Reading a Nanobody Interface Through Single Mutations

The target is a DUF3601 domain-containing protein from Bacteroidota; the DUF label marks a domain of unknown function, and the chain used here may be one domain of a longer protein. The binder is a nanobody of 124 residues. Both are numbered sequentially along the chains shown, so the nanobody numbers do not follow an antibody scheme.

Target sequence: MGDINNLKNGKRYQVIRSFVDYDYITHHIGETWIFNKTAFLPYEDGLTLHVIENGHDQIYRFQWREEEQAGIIRDFEDYVAELTNELP

Starting binder sequence: EVQLVESGGGLVQPGGSLRLSCAASGRTSSTVVMGWYRQAPGKGRELVAGILVVDGETGYADSVKGRFTISRDNAKNTLYLQMNSLRPEDTAVYYCAFFLRVPGSSSRILKAYWGQGTLVTVSS

The binding site combines strand residues Q14, G30, E31, A81, E82 and L83 with loop residues that include I16, R17, S18, H28, I29, N54, T84, N85, L87 and P88. It is therefore a mixed surface, with greasy patches, exposed backbone and some acidic side chains. The nanobody covered it with all three CDR loops and with several framework residues, among them Y37, L47 and W114.

Every structure and every effect on binding described here was computed by a structure prediction model, and none was measured. Mutations were tried one at a time on the baseline, the best design so far, and a mutation was carried forward only if it improved the prediction.

Step 1 was R108Q, in CDR3. In the baseline, R108 lay against the target's E77, formed a salt bridge with it and hydrogen-bonded to its backbone, while its own backbone paired with that of E82. For this binder, R108Q was predicted to be binding-neutral, so the baseline kept R108. Q108 gave up the contacts with E77, touched A81 instead and kept the backbone pairing with E82. The charged pair may have contributed little overall.

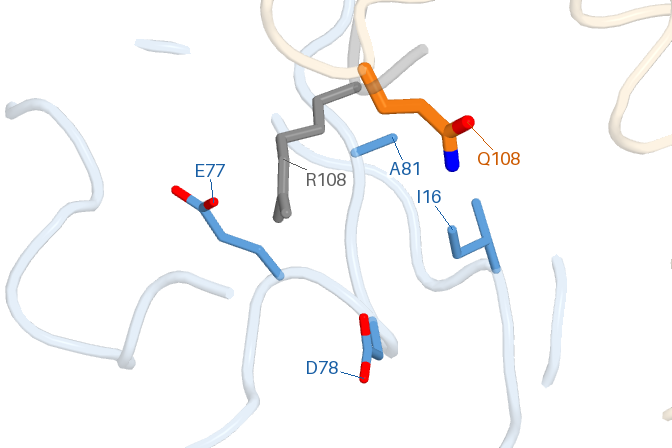
Close-up of R108Q near target residues E77, D78 and A81, with the old side chain in gray, the new one in orange and the target's residues in blue. These views use one predicted model apiece and draw its polar contacts as dashes; only those that persist from model to model count as bonds in the text.

Step 2 was G50D, in CDR2. G50 has no side chain, and it only grazed the target's I29. Variant G50D behaved, in the prediction, as a severely compromised binder, and the baseline was unchanged. D50 did gain contact with I29 and a hydrogen bond to the backbone of G30, but the binder's V33, Y37 and L47 each lost a contact nearby. A likely reason is that a larger, charged side chain disturbed a closely packed area.

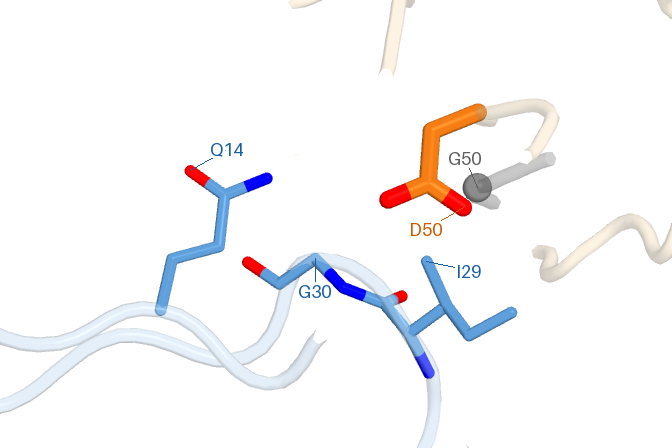
Close-up of G50D near target residues Q14, I29 and G30.

Step 3 was L52F, also in CDR2. L52 rested on the target's I29. After L52F, the binder was predicted to bind more loosely, and L52 was retained. F52 left I29 and settled against I16 and R17. The bulkier ring probably could not occupy leucine's place, so one greasy contact was exchanged for others that did not compensate.

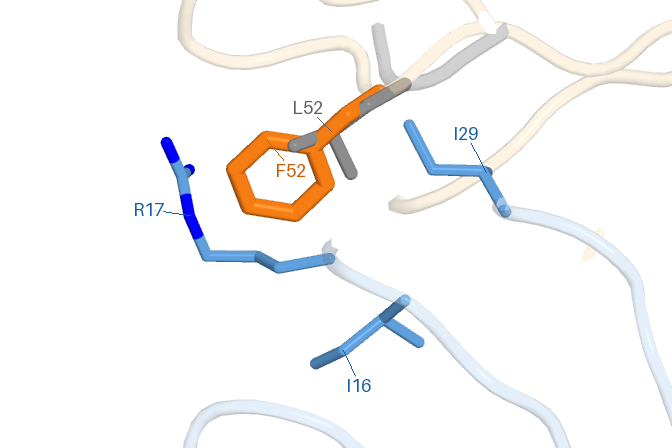
Close-up of L52F near target residues I16, R17 and I29.

Step 4 was K111R, in CDR3. K111 sat at the edge of the interface, making only slight contact with the target's T84 and N85. For this binder, K111R was predicted to be binding-neutral, and the baseline kept its lysine. R111 made the same marginal contacts. Both side chains are long and positively charged, which probably explains why the exchange mattered so little.

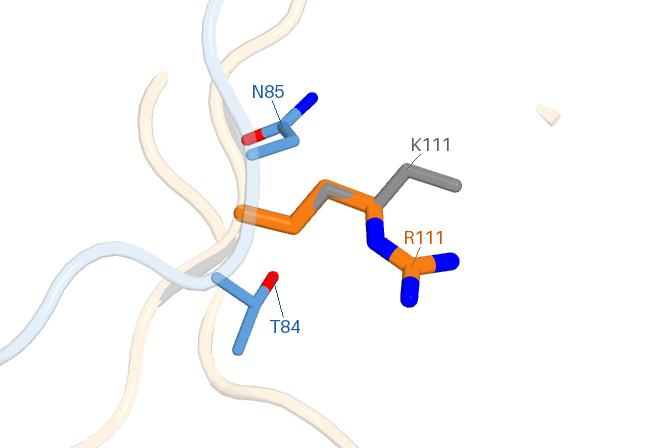
Close-up of K111R near target residues T84 and N85.

Step 5 was L110T, in CDR3. L110 was buried against the target's A81 and L83, and its backbone hydrogen-bonded with E82 and T84. Variant L110T behaved, by prediction, as a compromised binder, and was not carried forward. T110 kept the backbone bonds and added a side-chain hydrogen bond to the backbone of E82, but it lost the contacts with A81 and L83. Elsewhere, the binder's L52 gained I16, while Y37 lost its hydrogen bond to Q14. The small, polar threonine was probably a poor substitute for leucine on a greasy patch.

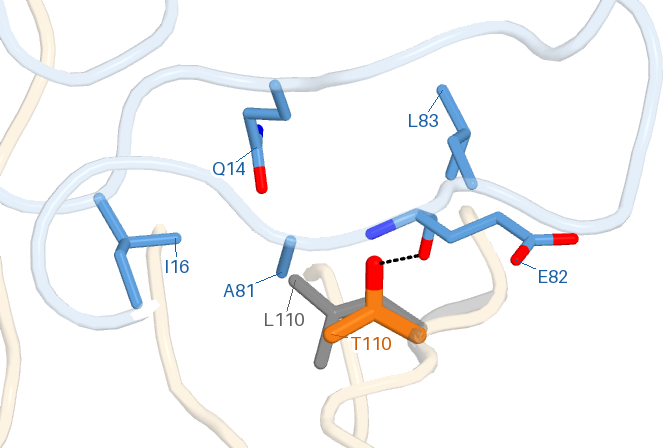
Close-up of L110T near target residues A81, E82 and L83.

Step 6 was L110W, at the same position. The baseline was still the starting design, so the old contacts were again those of L110 with A81 and L83, together with its backbone bonds to E82 and T84. After L110W, the binder likely binds far more loosely, according to the prediction, and L110 stayed. The model could not place this variant reliably on the target, so there are no new contacts to interpret. Tryptophan's size may simply exceed the space available.

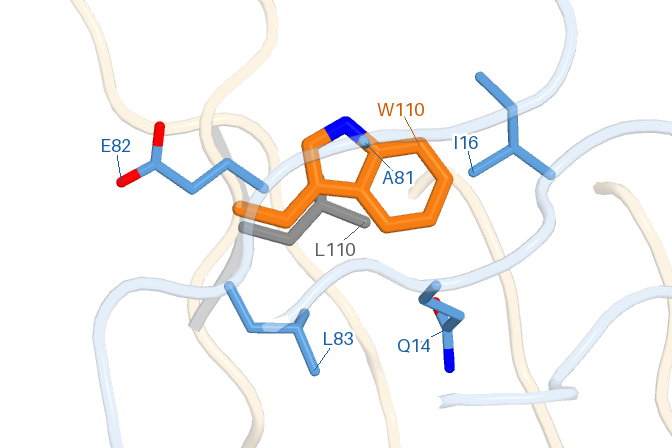
Close-up of L110W near target residues A81, E82 and L83.

Step 7 was L110I, once more replacing the leucine that lay against A81 and L83. For this binder, L110I was predicted to be binding-neutral, and the baseline remained as it was. I110 held on to A81, L83 and all the backbone bonds, and also touched Q14, while the binder's L52 lost its contact with I29. Isoleucine is as greasy as leucine and similar in size, which probably accounts for the result.

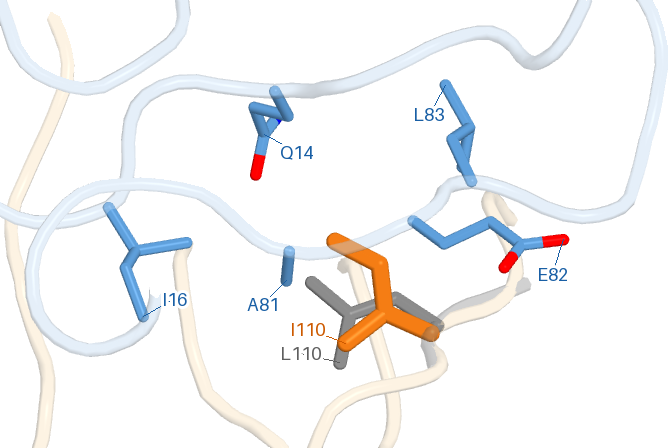
Close-up of L110I near target residues Q14, A81 and L83.

Step 8 was I51P, in CDR2. I51 made only a glancing contact with the target's I29. Variant I51P behaved, in the prediction, as a severely compromised binder, and I51 was kept. No trustworthy arrangement of the complex emerged, so the contacts cannot explain the loss. Proline restricts the backbone, and this may have disturbed the shape of the loop.

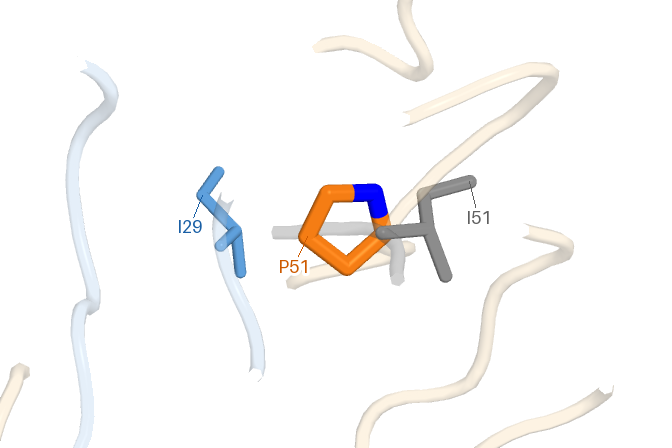
Close-up of I51P near target residue I29.

Step 9 was F99Y, in CDR3. The ring of F99 lay against the target's Q14 and L83. After F99Y, the binder likely binds as before, by prediction, and the baseline kept F99. Y99 preserved both contacts and added a hydrogen bond to Q14. At the same time, L52 lost I29, and L110 and A112 each lost a backbone hydrogen bond, to T84 and N85 respectively, though I109 gained contact with E82. The new bond may have been offset by these small losses.

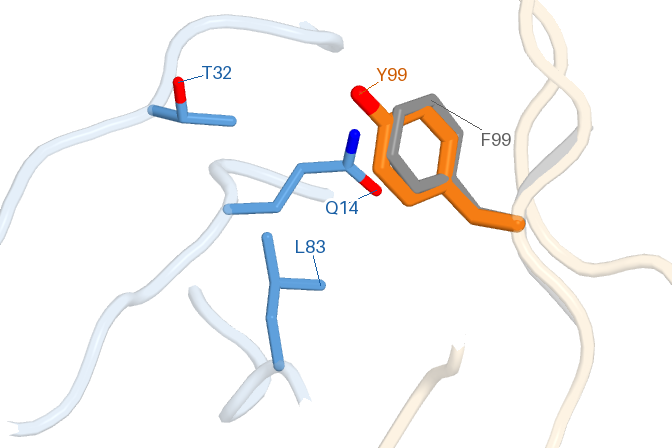
Close-up of F99Y near target residues Q14, T32 and L83.

Step 10 was L52K, returning to the CDR2 leucine that touched I29. For this binder, L52K was predicted to help binding, and it was carried forward into the baseline. K52 still touched I29, now reached I16 as well, and hydrogen-bonded to the backbone of I16. The binder's R108 also gained a salt bridge with D78. Lysine probably succeeded because its long chain can make greasy contacts while its charged end forms a hydrogen bond that leucine cannot.

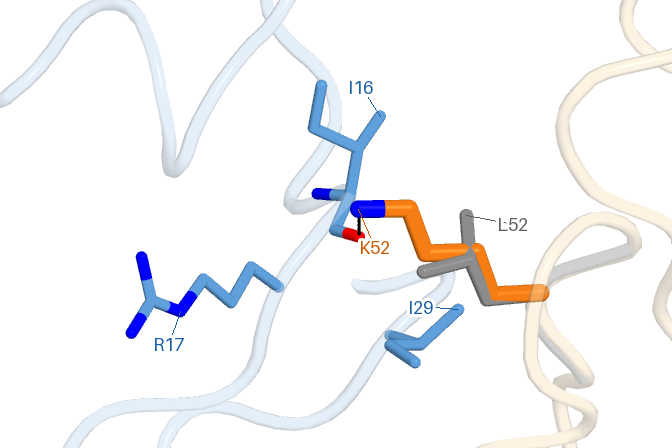
Close-up of L52K near target residues I16, R17 and I29.

Step 11 was L110F, tested with K52 in place. L110 still lay against A81 and L83, with its backbone bonded to E82 and T84. Variant L110F behaved, by prediction, as a compromised binder, and the baseline kept L110. F110 touched A81 and I16 but lost L83 and one of its backbone bonds to T84. The binder's V33 lost I16 and Y37 lost its hydrogen bond to Q14, although Y37 gained contact with G30. The larger aromatic ring probably fitted this patch less well than leucine.

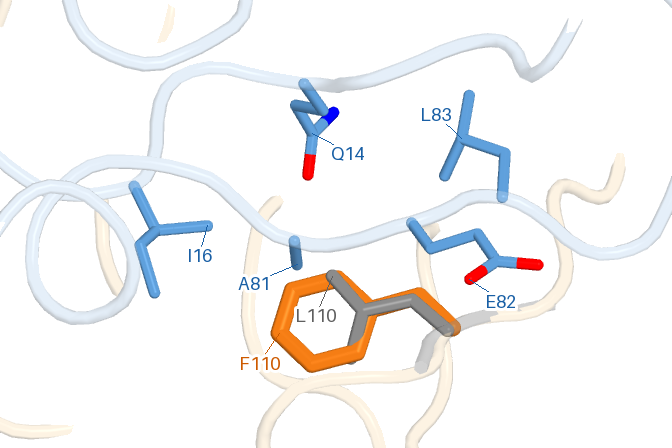
Close-up of L110F near target residues I16, A81 and L83.

Step 12 was A112G, near the end of CDR3. A112 contributed a backbone hydrogen bond to the target's N85, and its small side chain made no notable contact. After A112G, the binder likely binds tighter, according to the prediction, and G112 joined K52 in the baseline. The bond to N85 was unchanged, and the only gain listed was contact between the binder's Y37 and G30. These contacts do not really explain the improvement.

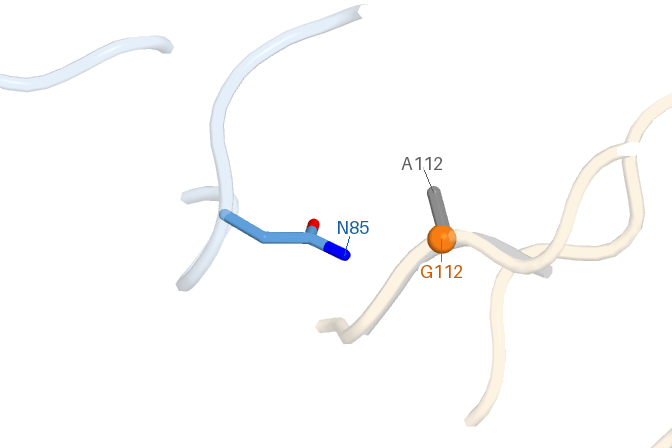
Close-up of A112G near target residue N85.

Step 13 was V33F, in CDR1. V33 nestled among the target's Q14, I16 and I29. For this binder, V33F was predicted to hinder binding severely, and V33 was retained. The model gave no dependable placement for the variant, so no new contacts can be read. Phenylalanine is considerably larger than valine, and may have been too big for this spot.

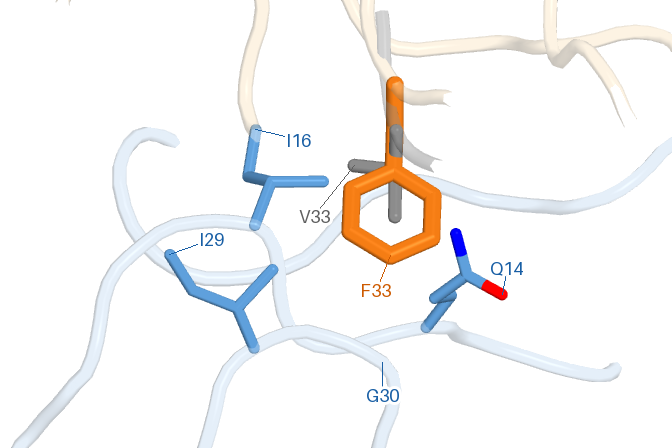
Close-up of V33F near target residues Q14, I16 and I29.

Step 14 was V33G, which removed the side chain touching Q14, I16 and I29. Variant V33G behaved, in the prediction, as a severely compromised binder, and the baseline again kept V33. Here too the modelled pose was too uncertain to interpret. Glycine offers no side chain to fill the space among these residues, which probably cost the binder a central greasy contact.

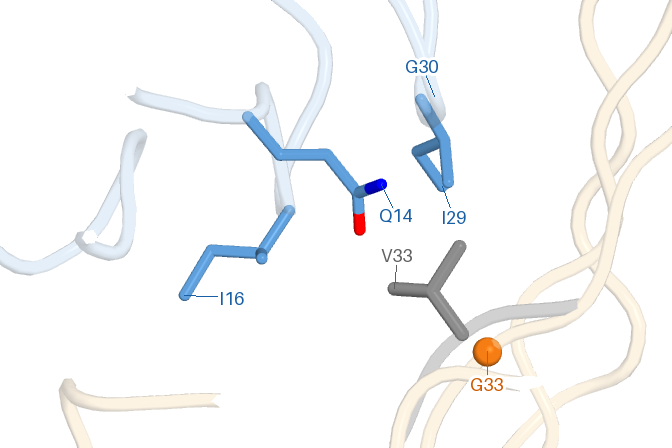
Close-up of V33G near target residues Q14, I16 and I29.

Step 15 was F99L, in CDR3, where F99 lay against Q14 and L83. After F99L, the binder likely binds more loosely, by prediction, and F99 stayed. L99 still touched both residues. The binder's Y37 gained L87, and R45 gained hydrogen bonds to N54 and P88, but V33 lost Q14, L47 lost E31 and L110 lost L83. Leucine is greasy but lacks an aromatic ring, and that may be what was missed.

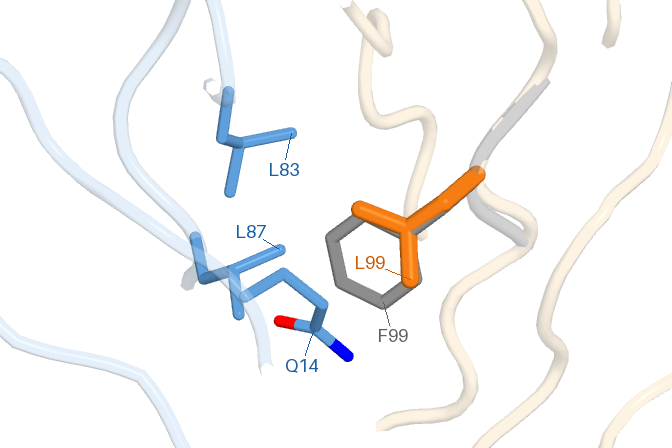
Close-up of F99L near target residues Q14, L83 and L87.

Step 16 was R108M, in CDR3. In the current baseline, R108 touched E77, hydrogen-bonded to its backbone and formed a salt bridge with D78, while its own backbone paired with E82. For this binder, R108M was predicted to help binding, and M108 entered the baseline alongside K52 and G112. M108 gave up the acidic partners, lay against A81 and kept the pairing with E82. A greasy side chain probably suits A81 better than a charged one does.

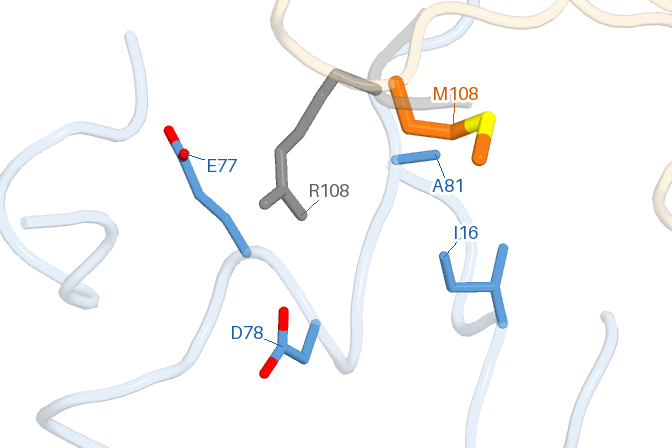
Close-up of R108M near target residues E77, D78 and A81.

Step 17 was G50D, tried again now that the baseline had changed. G50 still only grazed I29. Variant G50D behaved, by prediction, as a severely compromised binder, and G50 was kept. This time the model found no convincing pose. As before, the added size and charge were probably unwelcome where glycine had sat.

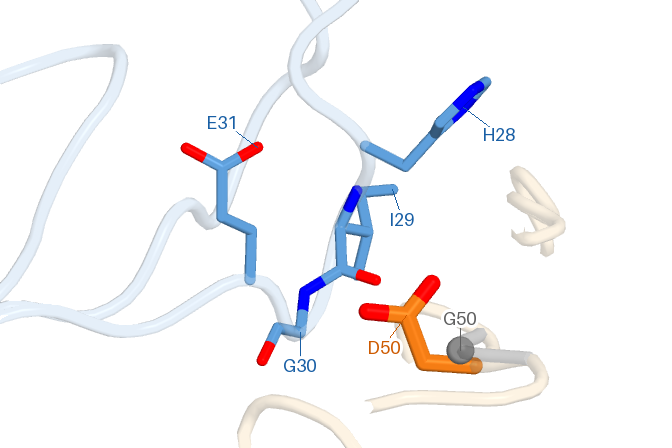
Close-up of G50D, laid onto the earlier design's pose, near target residues H28, I29, G30 and E31.

The best design overall was therefore the starting nanobody with L52K, A112G and R108M, and it was predicted to bind far better than the start.

Final binder sequence: EVQLVESGGGLVQPGGSLRLSCAASGRTSSTVVMGWYRQAPGKGRELVAGIKVVDGETGYADSVKGRFTISRDNAKNTLYLQMNSLRPEDTAVYYCAFFLRVPGSSSMILKGYWGQGTLVTVSS

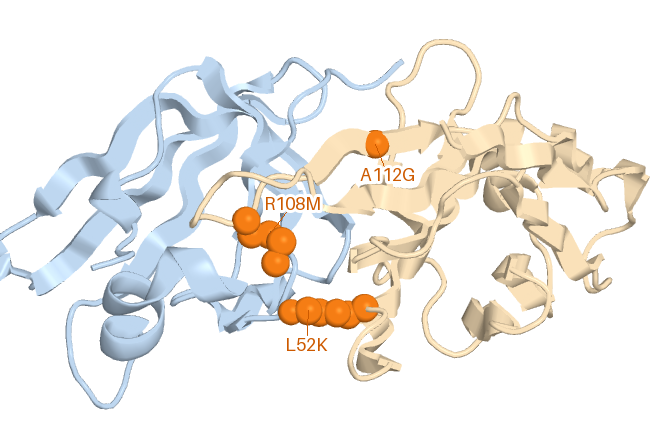
The whole final complex, with the target in pale blue, the binder in pale orange and the side chains that differ from the start as orange spheres.

Taken together, the predictions favor a binder that meets this target with a compact, greasy center. Position 33 wants valine, since both a larger and a missing side chain were predicted to be very harmful beside Q14, I16 and I29. Position 110 wants a branched greasy residue of middling size, leucine or isoleucine, against A81 and L83; threonine, phenylalanine and tryptophan all fared worse. Position 99 wants an aromatic ring against Q14 and L83, and tyrosine served about as well as phenylalanine.

Around that center, position 52 favors a long side chain that can touch I16 and I29 and also hydrogen-bond to the backbone of I16, as lysine did and phenylalanine did not. Position 108 favors greasy methionine over A81; glutamine, tested on the earlier baseline, only matched arginine, so salt bridges to E77 or D78 appear to be worth little here. Glycine at 112 was favored for reasons the contacts leave open, and position 111 tolerated either lysine or arginine.

The clearest things to avoid are aspartate at position 50, which failed on two baselines, and proline at position 51. Y37, L47, E57, Y60 and W114 also touch the target in the final model, but they were never mutated, so their importance remains an assumption.